The binder covers a patch of β-strands and loops near the target's N-terminus and reaches the edge of a C-terminal helix. The target is a host attachment protein from Hydrogenophaga sp., possibly a single domain of it, and the binder is an antibody Fv. All structures and changes in binding described here are predictions rather than measurements.

Target sequence: MRKQWILVANGSRARFFCRDGVGDPLVALETMDGPEACTRGNALQRDHPFAHELAQRLEEGVVDGEYETFWLIASSPLLNEIQHCLNRGVDYRLKWTHDADFTSLDAGTLERRLRELRELHEPGMPVH

Starting Fv: VH: QVQLVQSGAEVKKPGASVKVSCKASGYNITHRLIHWVRQAPGQGLEWMGWIHPFYGITNYTQMFQGRVTMTRDTSISTAYMEVSRLRSDDTAVYYCARPAQVPADDDDDDVWGKGTTVTVSS VL: QSALTQPPSASGSPGQSVTISCTGTSSDLGEGNHVSWYQQHPGKAPKLMIYEDTNRPSGVPDRFSGSKSGNTASLTVSGLQAEDEADYYCSSWTDDSQWVFGGGTKLTVL

Predicted structure:
Amino acid sequence: MRKQWILVANGSRARFFCRDGVGDPLVALETMDGPEACTRGNALQRDHPFAHELAQRLEEGVVDGEYETFWLIASSPLLNEIQHCLNRGVDYRLKWTHDADFTSLDAGTLERRLRELRELHEPGMPVH
Amino acid sequence: QVQLVQSGAEVKKPGASVKVSCKASGYNITHRLIHWVRQAPGQGLEWMGWIHPFYGITNYTQMFQGRVTMTRDTSISTAYMEVSRLRSDDTAVYYCARPAQVPADDDDDDVWGKGTTVTVSS
Amino acid sequence: QSALTQPPSASGSPGQSVTISCTGTSSDLGEGNHVSWYQQHPGKAPKLMIYEDTNRPSGVPDRFSGSKSGNTASLTVSGLQAEDEADYYCSSWTDDSQWVFGGGTKLTVL
């Protein structure tokens, strides 16, 4: 399986894309919405509940053979929260990260932005 | 060694539907998009759309929205393209294709079926 | 009707060079749109000659070269041979995620 996922997220929304190669179009897969913020004082939530949901979805994708590698584009603090939640199998598949909120971009615009940003940062852009 | 083998020629009347098959061999069909391209007699190439065989997701050109359906059966490594409400100007050779993946694959050649002739006449 | 514009015909004598142009809008053939070129002999499926503007697949002779400047791509066939007589199509992935083709150029070897 040679499928690559592109995960684009902010604190309330994540979008998943598939690309079979760098020159192929992005294929929009699914969207996940984060839990609504609880602002009432005594409600307790898991630390980083959306980051945990996304990490679990990435783990399910590994088990089901849906992807072999992935890129993660997420705004802070979610970018670090997701990475902290990854098990080693998923973390091994993470090949590139970028701190941005691209959740509102269409697939074509997203493809161009990703290409531009990766070209500016190669070589030496750390992933792990 | 990679091949796309298409179903045989079809003759149809206006208003009918046609379903063309495209069987992949030599690679895992779920790894790549399958495109459908047609060519009317004496005319150029016209892209119809693609299907991602793993996810079943499709993208059709605007001209064929509502008239084309692309499907697959991954258990037999086969993609399908169906055009409904056929008109005489749908007479064409219909190709399935797996375009070359860019840029890293030395062995990932562009692969086309031989084409399926569909004739629509009254 | 074609999104990309090609001359309908081109010709050259054996050993000469011929260049086929392909022009589109900035959304169809701009800086971020990669161009491929296909060769088609009568009765045959198209064969990829150039991808990503300038690259040749394995087995394509280096006398086929591609270039792109602004919204215009070019295919140059140098050292023209009789077997190069065919139809040639440019293609591009547009900003709207569509695969578009030029109208085709019939190359004649004189």

Binder residues carry the prefix H: (heavy chain) or L: (light chain), and target residues carry none. Numbering is sequential along each chain. Each candidate is built on and compared with the template, the best design up to that point.

The first candidate is H:H52M + H:Q101N + L:W93Q. Beforehand, H:His52 hydrogen-bonds to Asp20, H:Gln101 bonds to the Asp20 backbone and lies against Gly21, and L:Trp93 rests on Pro25. The combination improves predicted affinity and becomes the template. H:Met52 gives up the hydrogen bond but spans Cys18, Asp20 and Val27, H:Asn101 bonds to the Gly23 backbone instead, and L:Gln93 still meets Pro25. A flexible, nonpolar methionine plausibly suits the Cys18–Val27 surface, although no single change can be credited.

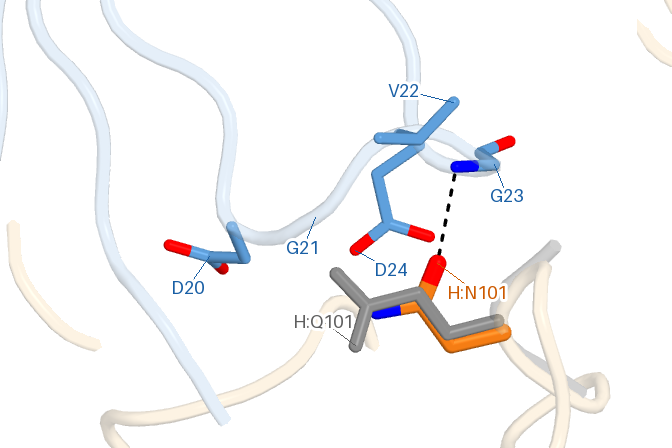
H:Q101N beside target residues Asp20 to Asp24, with the old side chain in gray, the new one in orange and the target in blue. These views use one predicted model apiece and draw its polar contacts as dashes; the discussion ignores those that don't recur across predictions.

In H:H31F + H:Y55N + L:G32S, the replaced H:His31 contacts Met1 and L:Gly32 grazes Arg115. H:Tyr55, in CDR-H2, lies against Cys18, Leu29 and Glu66 and hydrogen-bonds to Glu66. For predicted binding, the set is strongly detrimental. No reliable pose emerges, so the new contacts are unknown. Asparagine is probably too short and polar to replace the ring, but the other changes may contribute.

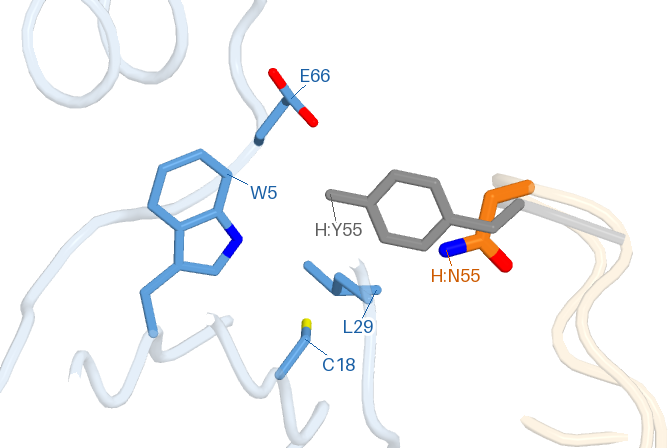
H:Y55N overlaid on the template's pose, with Trp5, Cys18, Leu29 and Glu66.

H:Y55F + L:E31N + L:Q93S removes the hydroxyl that H:Tyr55 offers to Glu66. L:Glu31 has no consistent partner, and L:Gln93 touches Pro25. The prediction is that binding falls sharply. The Fv cannot be placed with confidence, which may reflect the missing hydroxyl, reduced cover over Pro25, or both.

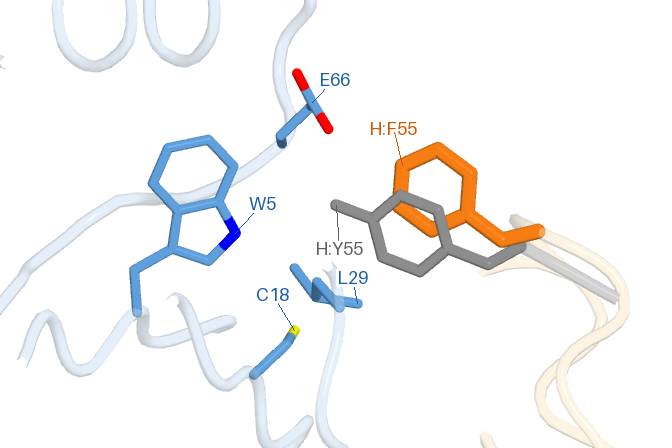
H:Y55F overlaid on the template's pose, with Trp5, Cys18, Leu29 and Glu66.

H:Y55F + L:S97N pairs the same tyrosine substitution with a change at L:Ser97, a CDR-L3 residue that brushes Pro25 and Leu26. The model estimates greatly diminished binding, again without a dependable pose. Two such results with phenylalanine suggest that the hydroxyl matters, though neither isolates it, and asparagine could also crowd the Pro25 loop.

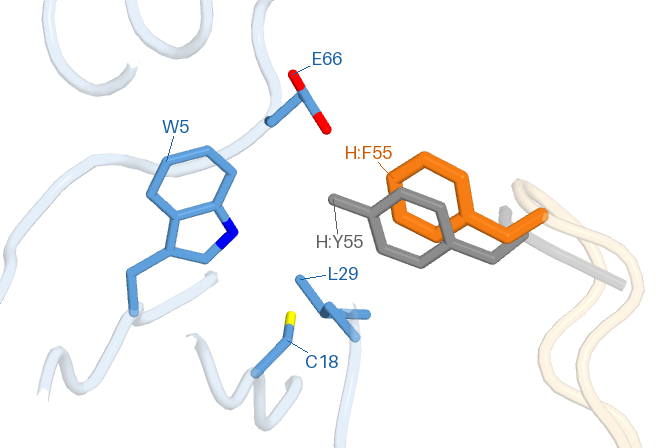
H:Y55F overlaid on the template's pose, among Trp5, Cys18, Leu29 and Glu66.

L:G32D adds an acidic side chain to CDR-L1, where the glycine only skims Arg115. It leaves predicted affinity about as it is and is not retained. L:Asp32 settles against Arg112 with no salt bridge evident, and such a contact at the rim probably gains little over contact with water.

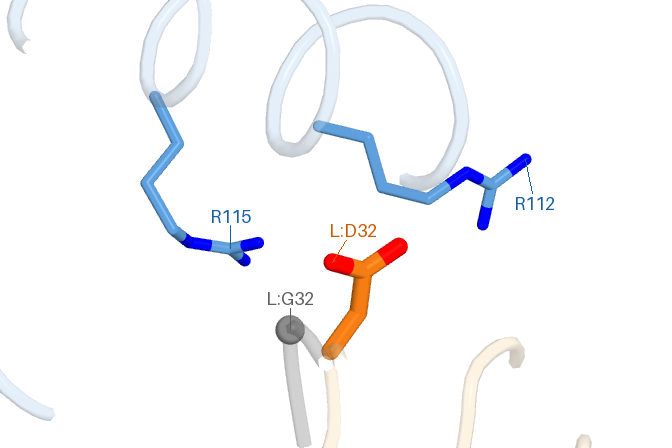
L:G32D with the target's Arg112 and Arg115.

H:P99L + L:D95T alters both CDR3 loops. H:Pro99 has no stable target contact, whereas L:Asp95 forms a salt bridge with Arg112. For binding to the target, the pair is predicted to be beneficial, and it joins the template. H:Leu99 lightly touches Asp24, and L:Thr95 only grazes Gly108 and Arg112. Nearby, H:Arg32 now meets Asp24 and the H:Leu33 backbone hydrogen-bonds to it, while H:Trp50 and L:Gln93 lose contact with Pro25. The salt bridge thus appears dispensable, and the gain may come from reseating the heavy chain around Asp24.

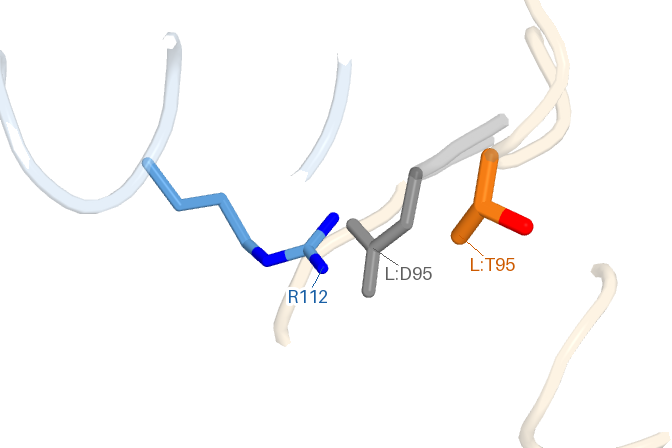
L:D95T with the target's Arg112.

H:V102S puts a small polar residue in CDR-H3, in place of a valine that brushes Val22. The predicted effect on binding is negligible, and the template stands. The pose shifts: H:Ser102 skims Val127, H:Arg32 and H:Leu33 leave Asp24, and H:Arg32 approaches the like-charged Arg2. The contacts do not explain why these apparent losses cost so little.

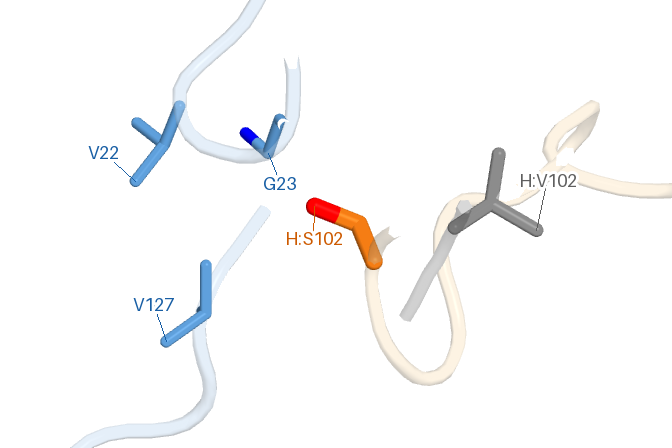
H:V102S with Val22, Gly23 and Val127.

H:M52L + H:Y55W changes two CDR-H2 residues. H:Met52 covers Cys18, Asp20 and Val27, and in this template H:Tyr55 hydrogen-bonds to Trp5 as well as Glu66 while lying against Cys18 and Leu29. By the model's estimate, binding is much reduced. No trustworthy pose is found. Both sites border Cys18, where a branched leucine and a larger ring lacking the hydroxyl may fit poorly.

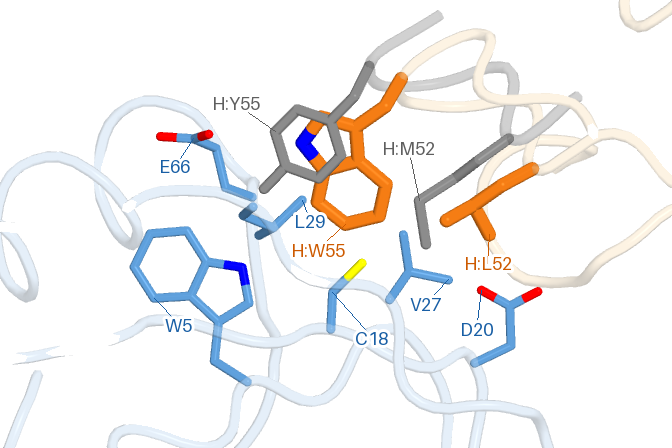
H:Y55W and H:M52L with Trp5, Cys18, Asp20, Val27, Leu29 and Glu66.

In H:F54L + H:D108Y + L:S97L, the outgoing H:Phe54 lies against Lys3 and Glu66, H:Asp108 just reaches Met1, and L:Ser97 rests on Pro25. These changes greatly weaken predicted affinity and leave the pose uncertain. Leucine may cover the long lysine and glutamate side chains less well than a flat ring, and added bulk at either of the other sites could obstruct docking.

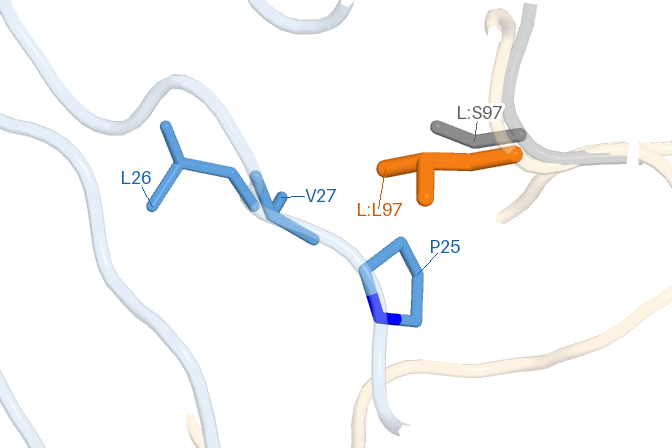
L:S97L overlaid on the template's pose, with Pro25, Leu26 and Val27.

H:L33V + H:I57D + H:D106E involves all three heavy-chain CDRs. H:Leu33 contacts Asp24 and Pro25 and bonds to Asp24 through its backbone, H:Ile57 sits on Val27, and H:Asp106 has no regular partner. For modelled binding, the set is highly detrimental, with no credible pose. Placing a charge against nonpolar Val27 is a likely cost, and the shorter valine may fall short of Pro25.

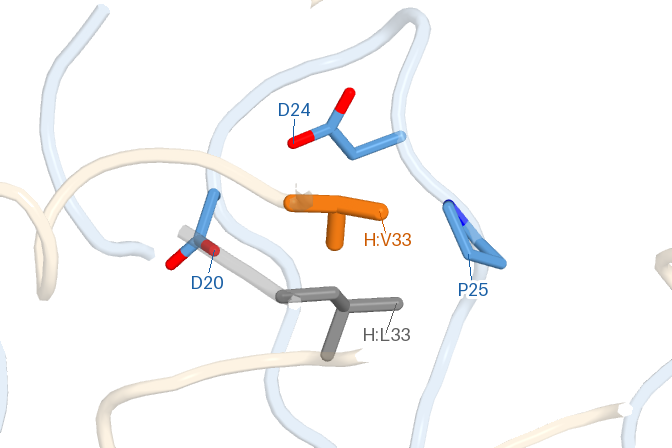
H:L33V with Asp20, Asp24 and Pro25.

H:P103W + L:S97F introduces two aromatic residues. H:Pro103 makes no lasting target contact, and L:Ser97 lies against Pro25. The prediction is a large loss of binding. The complex has no well-defined arrangement, perhaps because phenylalanine lacks room beside Pro25 or because replacing the proline reshapes CDR-H3.

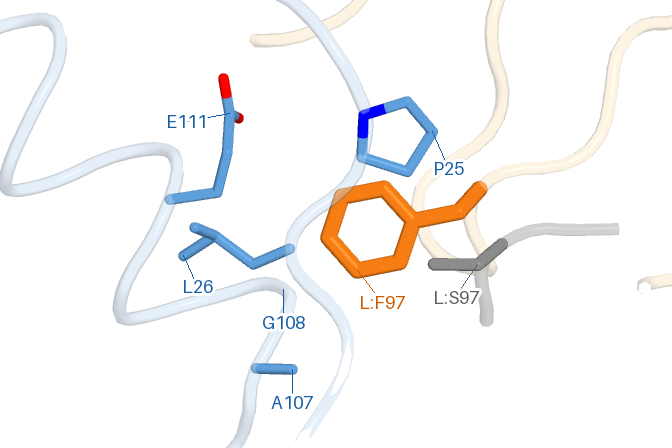
L:S97F with Pro25, Leu26, Ala107, Gly108 and Glu111.

H:L33P + H:Y55G + H:L99I replaces the two leucines that meet Asp24, one closely and one lightly, along with the tyrosine that links Trp5, Cys18, Leu29 and Glu66. The model estimates far weaker binding and offers no reliable pose. Glycine removes all the tyrosine's side-chain contacts, and proline has no backbone NH to donate, so either could be responsible.

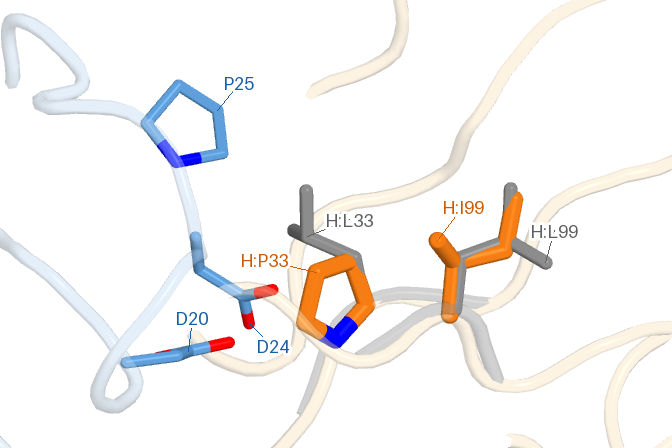
H:L33P and H:L99I overlaid on the template's pose, with Asp20, Asp24 and Pro25.

L:S97G removes the serine side chain that rests on Pro25. It improves predicted affinity and is carried into the template. L:Gly97 only skims Pro25, while H:Trp50 regains its contact with that proline, and the H:Arg32 contact and H:Leu33 backbone bond to Asp24 drop out. Because the change is made alone, the gain is its own. Extra room or backbone freedom may let Pro25 settle against the tryptophan, consistent with the poor predictions for candidates carrying asparagine, leucine or phenylalanine here.

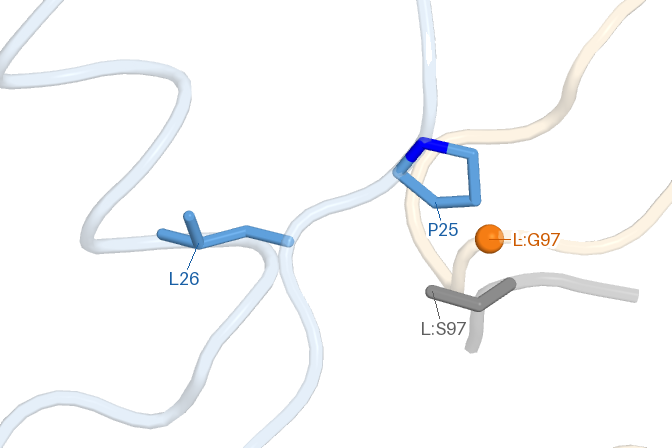
L:S97G with Pro25 and Leu26.

In H:H31K + H:D108V + L:H34L, the original H:His31 brushes Asp20, H:Asp108 lies against Met1, and L:His34 grazes Arg115. For predicted binding, the combination is strongly detrimental. A pose is still obtained, in which H:Lys31 brushes Asp20, H:Val108 loses Met1, and L:Leu34 skims Gly23 and Arg115. Adding a positive charge and removing a negative one may be unfavorable near the target's basic N-terminus, but the contacts alone do not account for so large a drop.

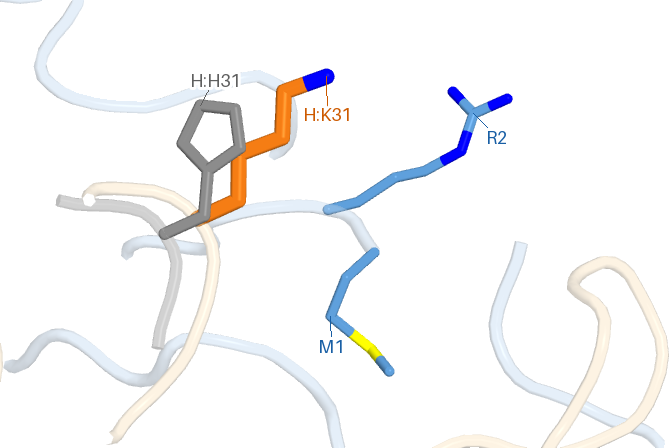
H:H31K with the target's Met1 and Arg2.

L:L29I + L:G32D changes CDR-L1, where L:Leu29 has no consistent target contact and L:Gly32 just reaches Arg115. The pair is predicted to do essentially nothing to binding and is not kept. L:Ile29 likewise finds no partner, and L:Asp32 again lies against Arg112, reinforcing the impression that this contact adds little.

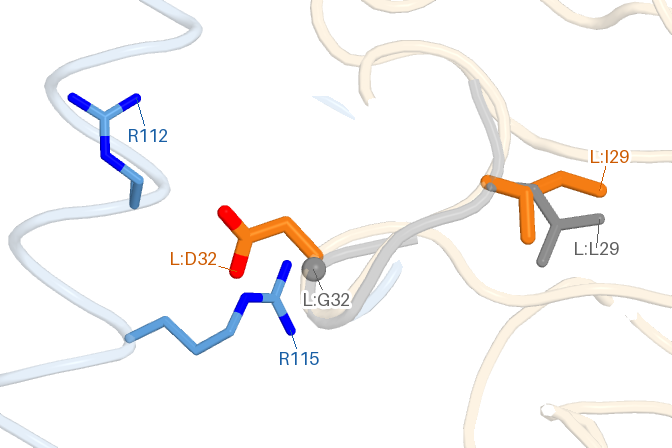
L:G32D and L:L29I with Arg112 and Arg115.

H:F54P replaces the aromatic ring that lies against Lys3 and Glu66. The model estimates severely diminished binding, with no dependable pose. This single change shows that the position is sensitive, though proline could act by removing the ring, by distorting CDR-H2 just before H:Tyr55, or both.

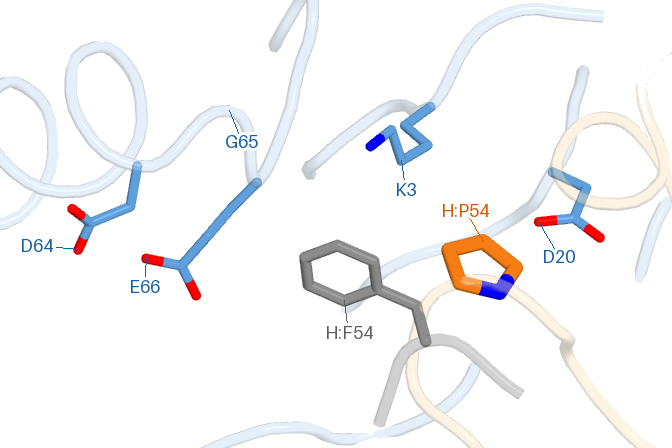
H:F54P with Lys3, Asp20, Asp64, Gly65 and Glu66.

The best design overall carries H:H52M + H:P99L + H:Q101N + L:W93Q + L:D95T + L:S97G. It is predicted to bind far better than the starting Fv, and its interface is modelled with confidence.

Final Fv: VH: QVQLVQSGAEVKKPGASVKVSCKASGYNITHRLIHWVRQAPGQGLEWMGWIMPFYGITNYTQMFQGRVTMTRDTSISTAYMEVSRLRSDDTAVYYCARLANVPADDDDDDVWGKGTTVTVSS VL: QSALTQPPSASGSPGQSVTISCTGTSSDLGEGNHVSWYQQHPGKAPKLMIYEDTNRPSGVPDRFSGSKSGNTASLTVSGLQAEDEADYYCSSQTTDGQWVFGGGTKLTVL

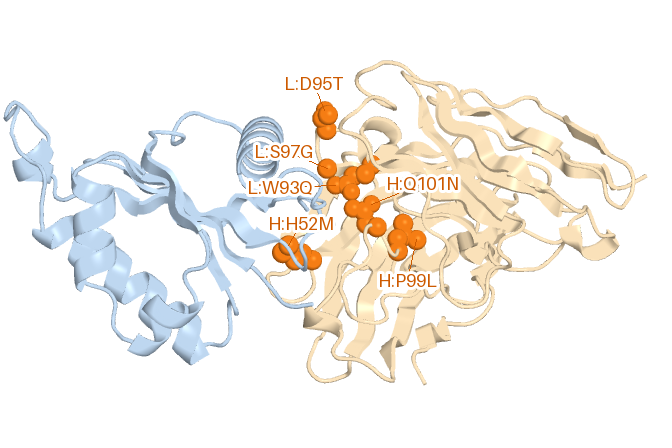
The whole final complex, with the target in pale blue, the binder in pale orange and the side chains that differ from the start as orange spheres.

The predictions favor an interface led by CDR-H2 on the target's strands. They favor a tyrosine at H:55, whose ring covers Cys18 and Leu29 while its hydroxyl bonds to Trp5 and Glu66, and an aromatic H:Phe54 against Lys3 and Glu66. Nonpolar H:Met52, H:Ile57 and H:Trp50 cover Val27. Along the adjoining loop, the final model has H:Asn101 bonded to the Gly23 backbone, H:Arg32 in a salt bridge with Asp24, and H:Leu33, H:Trp50 and L:Trp99 around Pro25, where glycine is preferred at L:97. H:Arg32 and H:Asp108 also meet Met1.

The predictions give little reason to pursue charge pairing with Arg112. They argue against proline at H:54 and, less directly because the changes come in groups, against replacing H:Tyr55, placing a charge against Val27, shortening or constraining H:Leu33, or adding bulk at L:97 beside Pro25.